# Mutating a nanobody against an MmcQ-like protein

The target is an MmcQ-like protein, or possibly one domain of it: MLTEERFCKLALGFPEAVQSGHFDVTDFRVRGKIFATLRPKDGRAVVKLSPDEQRLLMETAAGQFEPIPGSWGQRGWTRVVLDMADEASVRHAMAMGWRSVAPKTLLQAAP

The starting nanobody, numbered sequentially like the target, is: DVQLVESGGGLVQPGGSLRLSCAASESIDENYLMAWYRQGPGEQRELVAVILPFGETKYADSVKGRFTISRDNAKNMVYLLMSNLRPEDTAVYYCNRYLEGPWGQGTQVTVSS

Backbone model:
Amino acid sequence: MLTEERFCKLALGFPEAVQSGHFDVTDFRVRGKIFATLRPKDGRAVVKLSPDEQRLLMETAAGQFEPIPGSWGQRGWTRVVLDMADEASVRHAMAMGWRSVAPKTLLQAAP
Amino acid sequence: DVQLVESGGGLVQPGGSLRLSCAASESIDENYLMAWYRQGPGEQRELVAVILPFGETKYADSVKGRFTISRDNAKNMVYLLMSNLRPEDTAVYYCNRYLEGPWGQGTQVTVSS
Repeated sequence: MLTEERFCKLALGFPEAVQSGHFDVTDFRVRGKIFATLRPKDGRAVVKLSPDEQRLLMETAAGQFEPIPGSWGQRGWTRVVLDMADEASVRHAMAMGWRSVAPKTLLQAAP
Repeated sequence: DVQLVESGGGLVQPGGSLRLSCAASESIDENYLMAWYRQGPGEQRELVAVILPFGETKYADSVKGRFTISRDNAKNMVYLLMSNLRPEDTAVYYCNRYLEGPWGQGTQVTVSS
């Protein structure tokens, strides 16, 4: 089980990650692009993955990740099942999401 | 920076409908949250609607059930369909990549009999 508070702290640990909010939705961005969201009202968390990464995580971390319905899920947007998720698996997923949207210059500068 | 140009505003009677358009000068990356805001006379700009990267939408309580935000990434467009318009919806409407970049000129919507 991963709390919403821990989900937020994990997301903010990535280089240049910023938290923003609108209505009842929290989002996490690097240079304007969203790599994770949290919807406290629904208890839903979402991370951006590639389709291959999504498939791999669903196989290796069974029950923790589900694709968003429709074409967005097919593109790799993935629901994190917070009640079933462990912190290490979510940190790994977030790292992949952050890297997928971070600009190349930031990826090259990262230690 | 991307430029966003709003259009589709006008004068409409209460109960009427308008469709606002927002054209982007560059491709709108699917990873951006897009939003519509409005600013009425003497009021602060307020968030009206958002559309998340994965297509979910959220609305201010004052417009819920009457307004629909959508996006067409292939055409670099964001839309706001407004129905059952009320005088209180009179405002200049702006689109933006939420918290990103400068504001455009907006498009005026005036609802009066």

All structures here are computed, and every effect on binding is an estimate that no experiment has tested.

Variant 1. The binder takes leucine in place of Pro53, in CDR2. Next to the starting design, this variant is predicted to bind the target better. The starting nanobody has no reliable placement on the target, whereas the variant settles with Leu53 against target Ile34 and Trp77. Leucine probably supplies a hydrophobic side chain that reaches this patch, and removing proline may also free the loop backbone. This becomes the working design.

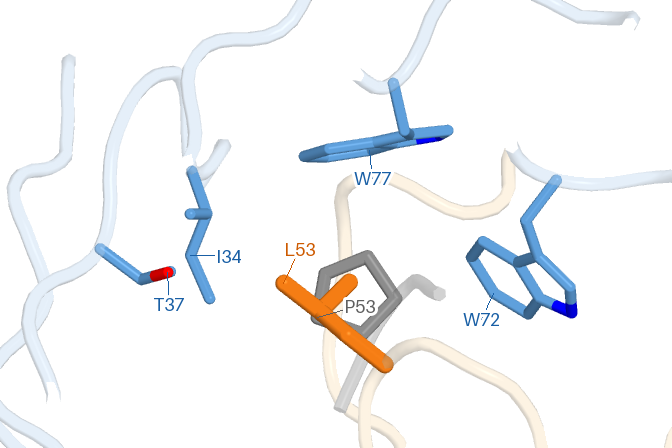
Leucine in place of Pro53, with the old side chain in gray, the new one in orange, and target Ile34, Thr37, Trp72 and Trp77 in blue. Only one of the repeated predictions is pictured each time, with dashes for its possible hydrogen bonds; a bond that most other predictions lack is treated as absent in the text.

Variant 2. The binder with tyrosine in place of Phe54 and methionine in place of Lys58, both in CDR2, is expected to bind far less avidly than the working design. Phe54 lies against target Val46, Ile68, Trp72 and Trp77, and Lys58 against target Phe23. After the mutations, no dependable complex emerges. A hydroxyl may be costly in such hydrophobic surroundings, but the two effects cannot be separated, and neither mutation is kept.

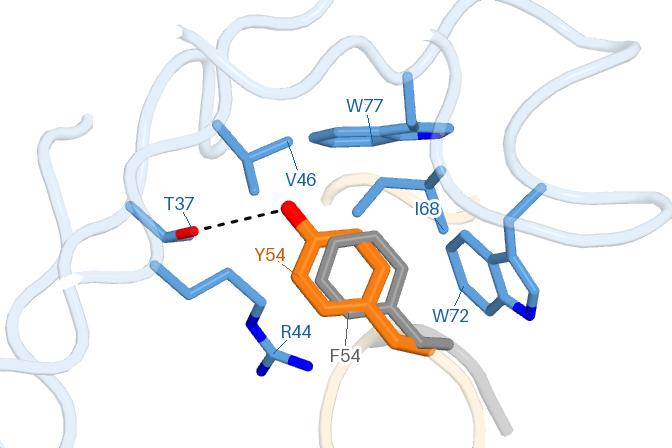
Tyrosine in place of Phe54, with target Thr37, Arg44, Val46, Ile68, Trp72 and Trp77.

Variant 3. With isoleucine in place of Phe54, the binder loses much of its predicted affinity. The model can no longer position it with confidence. Isoleucine is hydrophobic too, so that property alone seems insufficient: a short, branched side chain probably cannot cover target Val46, Ile68, Trp72 and Trp77 as a flat ring does. Phe54 stays.

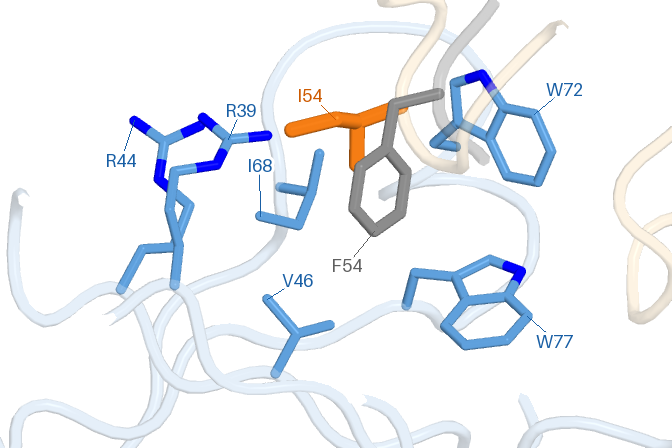
Isoleucine in place of Phe54, with target Arg39, Arg44, Val46, Ile68, Trp72 and Trp77.

Variant 4. Consider glycine in place of Leu33 in CDR1, together with alanine in place of Arg97 in CDR3. The pair is predicted to hurt binding badly. In the working design, Leu33 rests on target His22 and Ile34, while Arg97 only grazes target Arg31. The double mutant has no convincing binding mode. Loss of the leucine's packing is the more obvious suspect, though this variant does not isolate it. Both mutations are dropped.

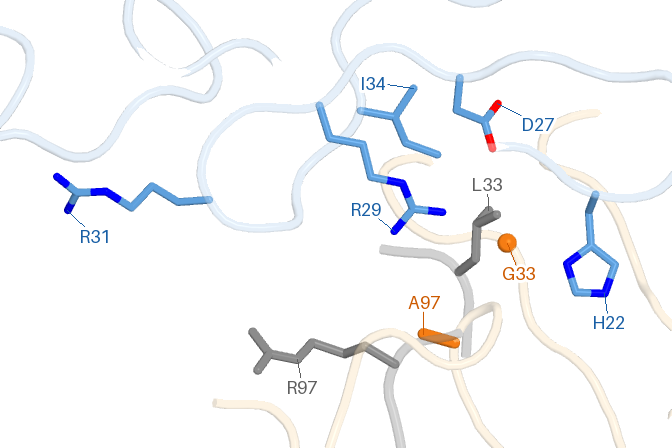
Glycine in place of Leu33 and alanine in place of Arg97, with target His22, Asp27, Arg29, Arg31 and Ile34.

Variant 5. Histidine in place of Arg97 yields a binder computed to be about equivalent to the working design. The marginal contact with target Arg31 disappears, and histidine finds no lasting partner. Elsewhere, binder Leu53 and Phe54 reach target Thr37, and Phe54 also reaches target Arg44, without evident benefit. Arg97 apparently contributes little directly, which adds to the suspicion about Leu33 in variant 4. The working design is unchanged.

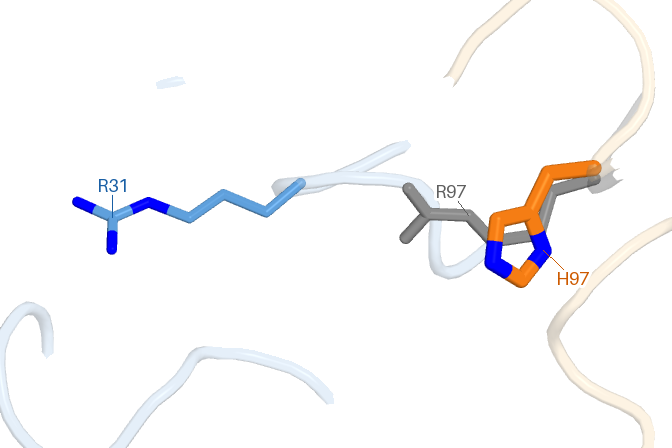
Histidine in place of Arg97, with target Arg31.

Variant 6. The mutant with aspartate in place of Gly55 and arginine in place of Lys58 looks, in prediction, like an improvement. Gly55 hardly meets target Trp72, but Asp55 packs against it and forms a hydrogen bond. Arg58 retains the contact with target Phe23 and adds a salt bridge to target Asp24, although it also approaches the like-charged target Arg39.

The surrounding interface shifts as well. Binder Leu47 gains target Phe23, and binder Leu53 and Phe54 gain target Thr37. Binder Leu52 leaves target His22 and Phe23, and binder Glu100 loses its salt bridge to target Arg29. Either new polar interaction could account for the net gain, and both mutations enter the working design.

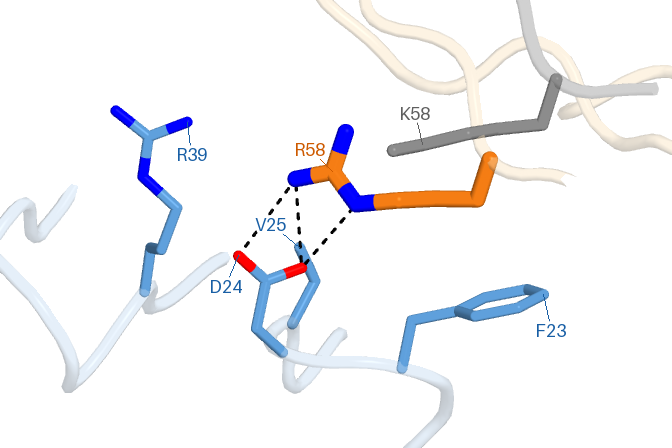
Arginine in place of Lys58, with target Phe23, Asp24, Val25 and Arg39.

Variant 7. Next to the working design, the variant with isoleucine in place of Glu30, in CDR1, is predicted to bind worse. Glu30 lies against target Trp72, Arg75 and Trp77, forming a salt bridge with Arg75 and a hydrogen bond with Trp77. Isoleucine retains only the packing on Arg75. Neighboring binder Asn31 also loses its contact with target Lys33 and a hydrogen bond to the backbone of target Ile34. This edge of the aromatic patch seems to call for a carboxylate, so Glu30 is retained.

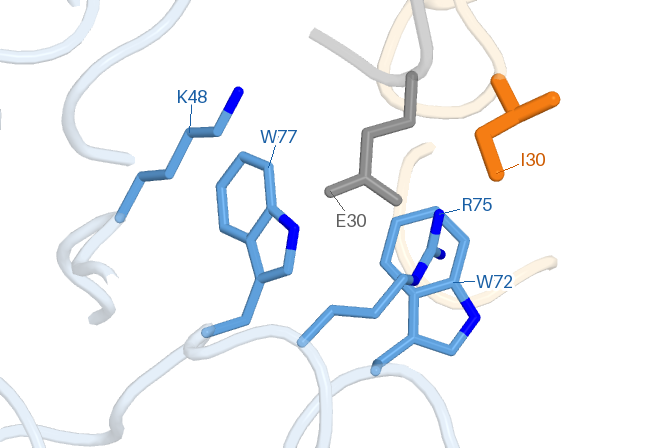
Isoleucine in place of Glu30, with target Lys48, Trp72, Arg75 and Trp77.

Variant 8. The binder with leucine in place of Phe54 is expected to bind far less avidly than the working design. Phenylalanine here spans target Thr37, Arg44, Val46, Ile68, Trp72 and Trp77, whereas leucine reaches only Ile68 and Trp72. As with isoleucine, a smaller aliphatic side chain appears to leave the site underfilled. The mutation is discarded.

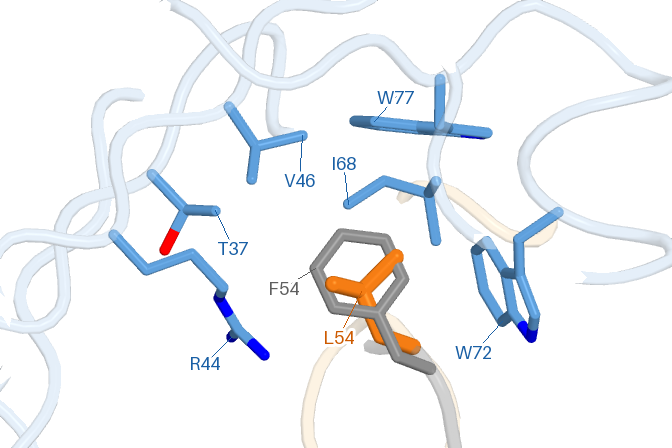
Leucine in place of Phe54, with target Thr37, Arg44, Val46, Ile68, Trp72 and Trp77.

Variant 9. With glycine in place of Asp55 and arginine in place of Tyr98 in CDR3, the binder roughly keeps its predicted affinity. Glycine gives up the hydrogen bond and most of the contact with target Trp72. Arg98 exchanges tyrosine's packing on target His22 for a backbone hydrogen bond with target Arg29 and a hydrogen bond to the backbone of target Arg31. Binder Leu99 now meets target His22, binder Leu52 meets target Val25, and binder Glu30 stops packing on target Arg75. Gains may offset losses, or both mutations may be nearly neutral. Neither is adopted.

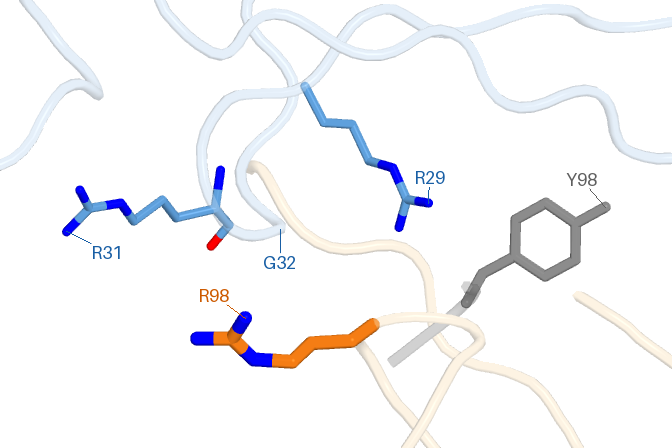
Arginine in place of Tyr98, with the old binder laid onto the new pose beside target Arg29, Arg31 and Gly32.

Variant 10. Consider glycine in place of Asp29, in CDR1. It makes little difference to predicted binding. The salt bridge to target Lys33 is lost and glycine makes no consistent contact, while binder Leu52 regains target Phe23. Salt bridges exposed to water often contribute little, which may be the case here. The working design keeps Asp29.

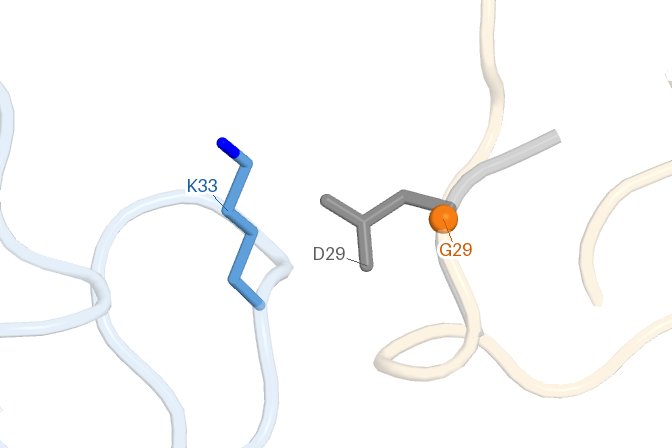
Glycine in place of Asp29, with target Lys33.

Variant 11. Tryptophan in place of Phe54 yields a binder predicted to be much tighter. The indole packs against target Val46, Ile68, Trp72 and Trp77, without phenylalanine's contacts to Thr37 and Arg44. Binder Leu52 now lies on both target His22 and Phe23, and binder Glu100 recovers its salt bridge to target Arg29. Meanwhile, binder Leu47 leaves target Phe23, binder Leu53 leaves target Thr37, and binder Glu56 loses a salt bridge to target Arg39.

The contacts alone do not explain so large a gain. A plausible inference is that the broader ring fills the hydrophobic site more snugly and seats the whole binder better. Trp54 joins the working design.

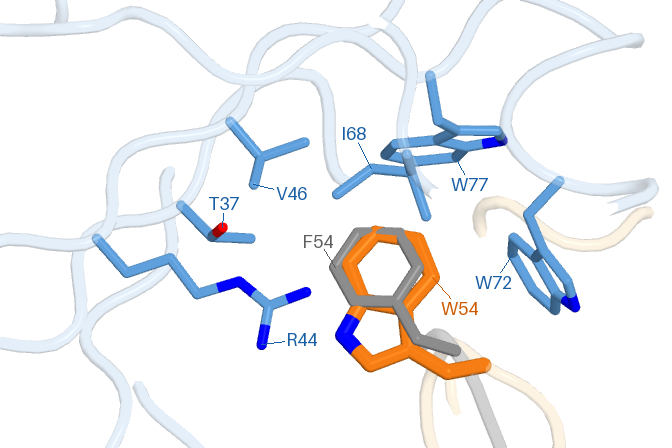
Tryptophan in place of Phe54, with target Thr37, Arg44, Val46, Ile68, Trp72 and Trp77.

Variant 12. The mutant with tryptophan in place of Tyr32, in CDR1, looks like a large step backward in predicted binding. Tyr32 lies against target Gly32 and Lys33, but tryptophan holds no stable contact with the target. The shallow surface at a glycine may accommodate a single ring more readily than the bulkier indole. The binder keeps Tyr32.

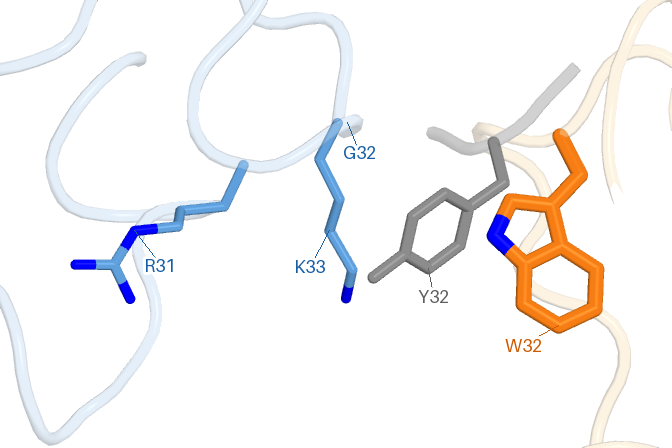
Tryptophan in place of Tyr32, with target Arg31, Gly32 and Lys33.

Variant 13. Next to the working design, the variant with threonine in place of Asp55 is predicted to bind far worse. Threonine still touches target Trp72 but makes no hydrogen bond to it. Binder Leu53 also loses contact with that tryptophan, and binder Glu30 no longer packs on target Arg75. The missing bond may be only part of the cause, since glycine lacks it too and is tolerated in variant 9, alongside Arg98. Threonine's branching next to the backbone may strain the loop. Asp55 stays.

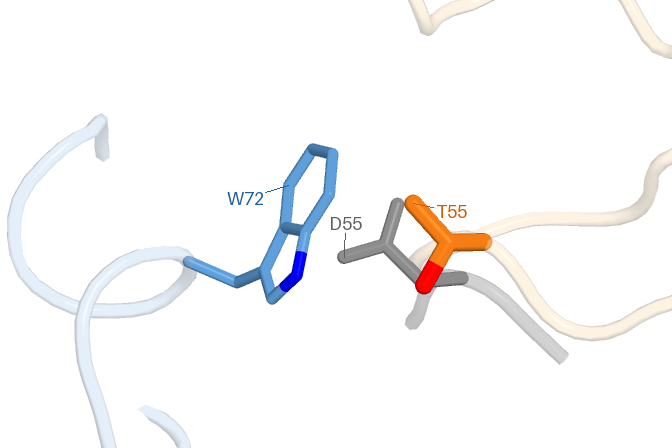
Threonine in place of Asp55, with target Trp72.

Variant 14. The binder with leucine in place of Asp55 is expected to bind less avidly than the working design, though the drop is smaller than with threonine. The contacts change in the same way: packing on target Trp72 survives, while the hydrogen bond goes, as does the packing of binder Leu53 on target Trp72 and of binder Glu30 on target Arg75. Contacts therefore do not distinguish the two variants. Glycine and aspartate both suit tight turns, so backbone preference may matter here. Leucine is not adopted.

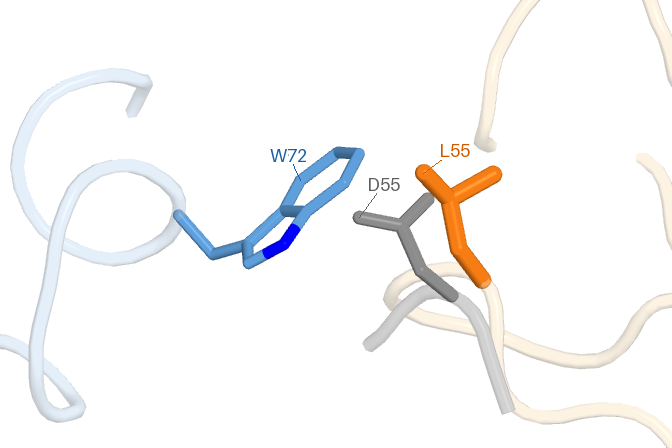
Leucine in place of Asp55, with target Trp72.

Variant 15. With glutamate in place of Tyr98, the binder suffers a large loss of predicted affinity. Tyr98 packs on target His22 and shares a backbone hydrogen bond with target Arg29, whereas the mutant cannot be placed reliably. Simple charge matching does not explain this, because glutamate might seem to suit target Arg29 and Arg31, yet arginine is the residue tolerated in variant 9. Perhaps the position needs a long or broad side chain. Tyr98 remains.

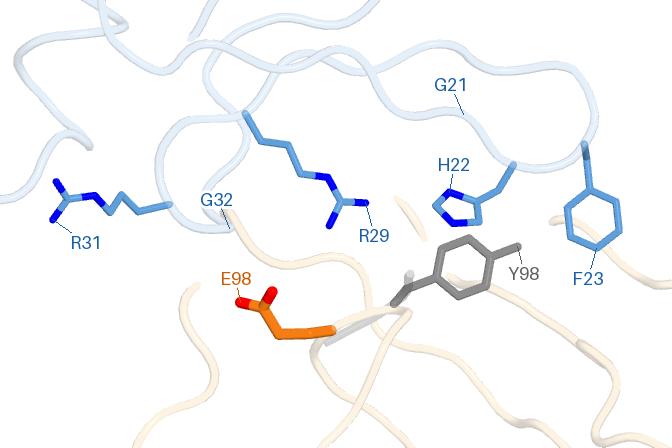
Glutamate in place of Tyr98, with target Gly21, His22, Phe23, Arg29, Arg31 and Gly32.

Variant 16. Consider aspartate in place of Leu53. It is predicted to hurt binding severely. Leu53 nestles against target Ile34, Trp72 and Trp77, and with aspartate no trustworthy complex is found. The mutation probably both removes hydrophobic packing and asks a charge to shed its water against a largely nonpolar surface. Leu53 is kept.

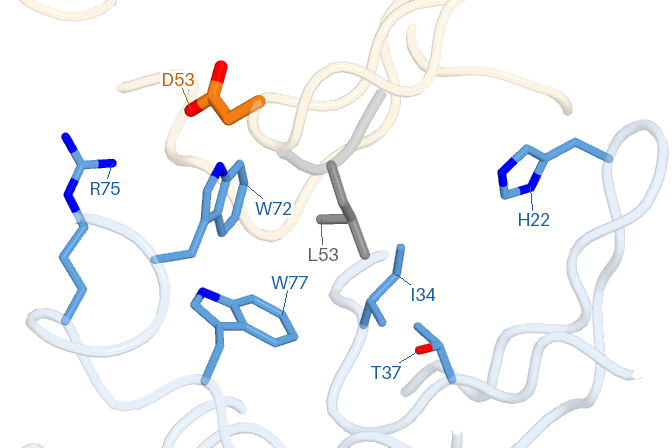
Aspartate in place of Leu53, with target His22, Ile34, Thr37, Trp72, Arg75 and Trp77.

The best design overall is variant 11, which differs from the start by Leu53, Trp54, Asp55 and Arg58, all in CDR2. It is predicted to bind far better than the starting nanobody, although its modeled interface is only moderately confident.

Its sequence is: DVQLVESGGGLVQPGGSLRLSCAASESIDENYLMAWYRQGPGEQRELVAVILLWDETRYADSVKGRFTISRDNAKNMVYLLMSNLRPEDTAVYYCNRYLEGPWGQGTQVTVSS

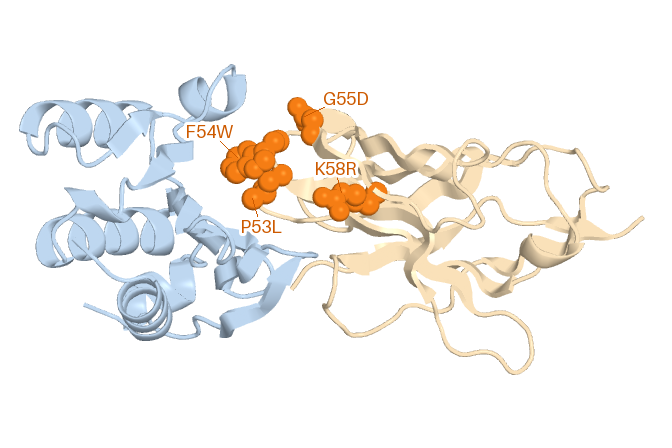
The final complex, with the target in pale blue, the binder in pale orange, and the side chains that differ from the start as orange spheres.

The predictions favor a binder that covers the target's hydrophobic patch of Ile34, Val46, Ile68, Trp72 and Trp77. That means leucine at binder position 53 and a large aromatic ring at 54, with tryptophan best among those tried. Around this patch, they favor binder Glu30 to engage target Arg75 and Trp77, and binder Asp55 to hydrogen-bond with target Trp72.

Binder Tyr32 suits target Gly32 and Lys33, while binder Leu33, Leu52, Arg58 and Tyr98 cover target His22 and Phe23. The individual contributions of Leu33, Leu52 and Arg58 are not established, and the salt bridge from Arg58 to target Asp24 is absent from the final model. Binder Asp29 and Arg97 appear replaceable.

The models argue against proline or aspartate at binder position 53, smaller aliphatic side chains at 54, threonine or leucine at 55, isoleucine at 30, tryptophan at 32, and glutamate at 98.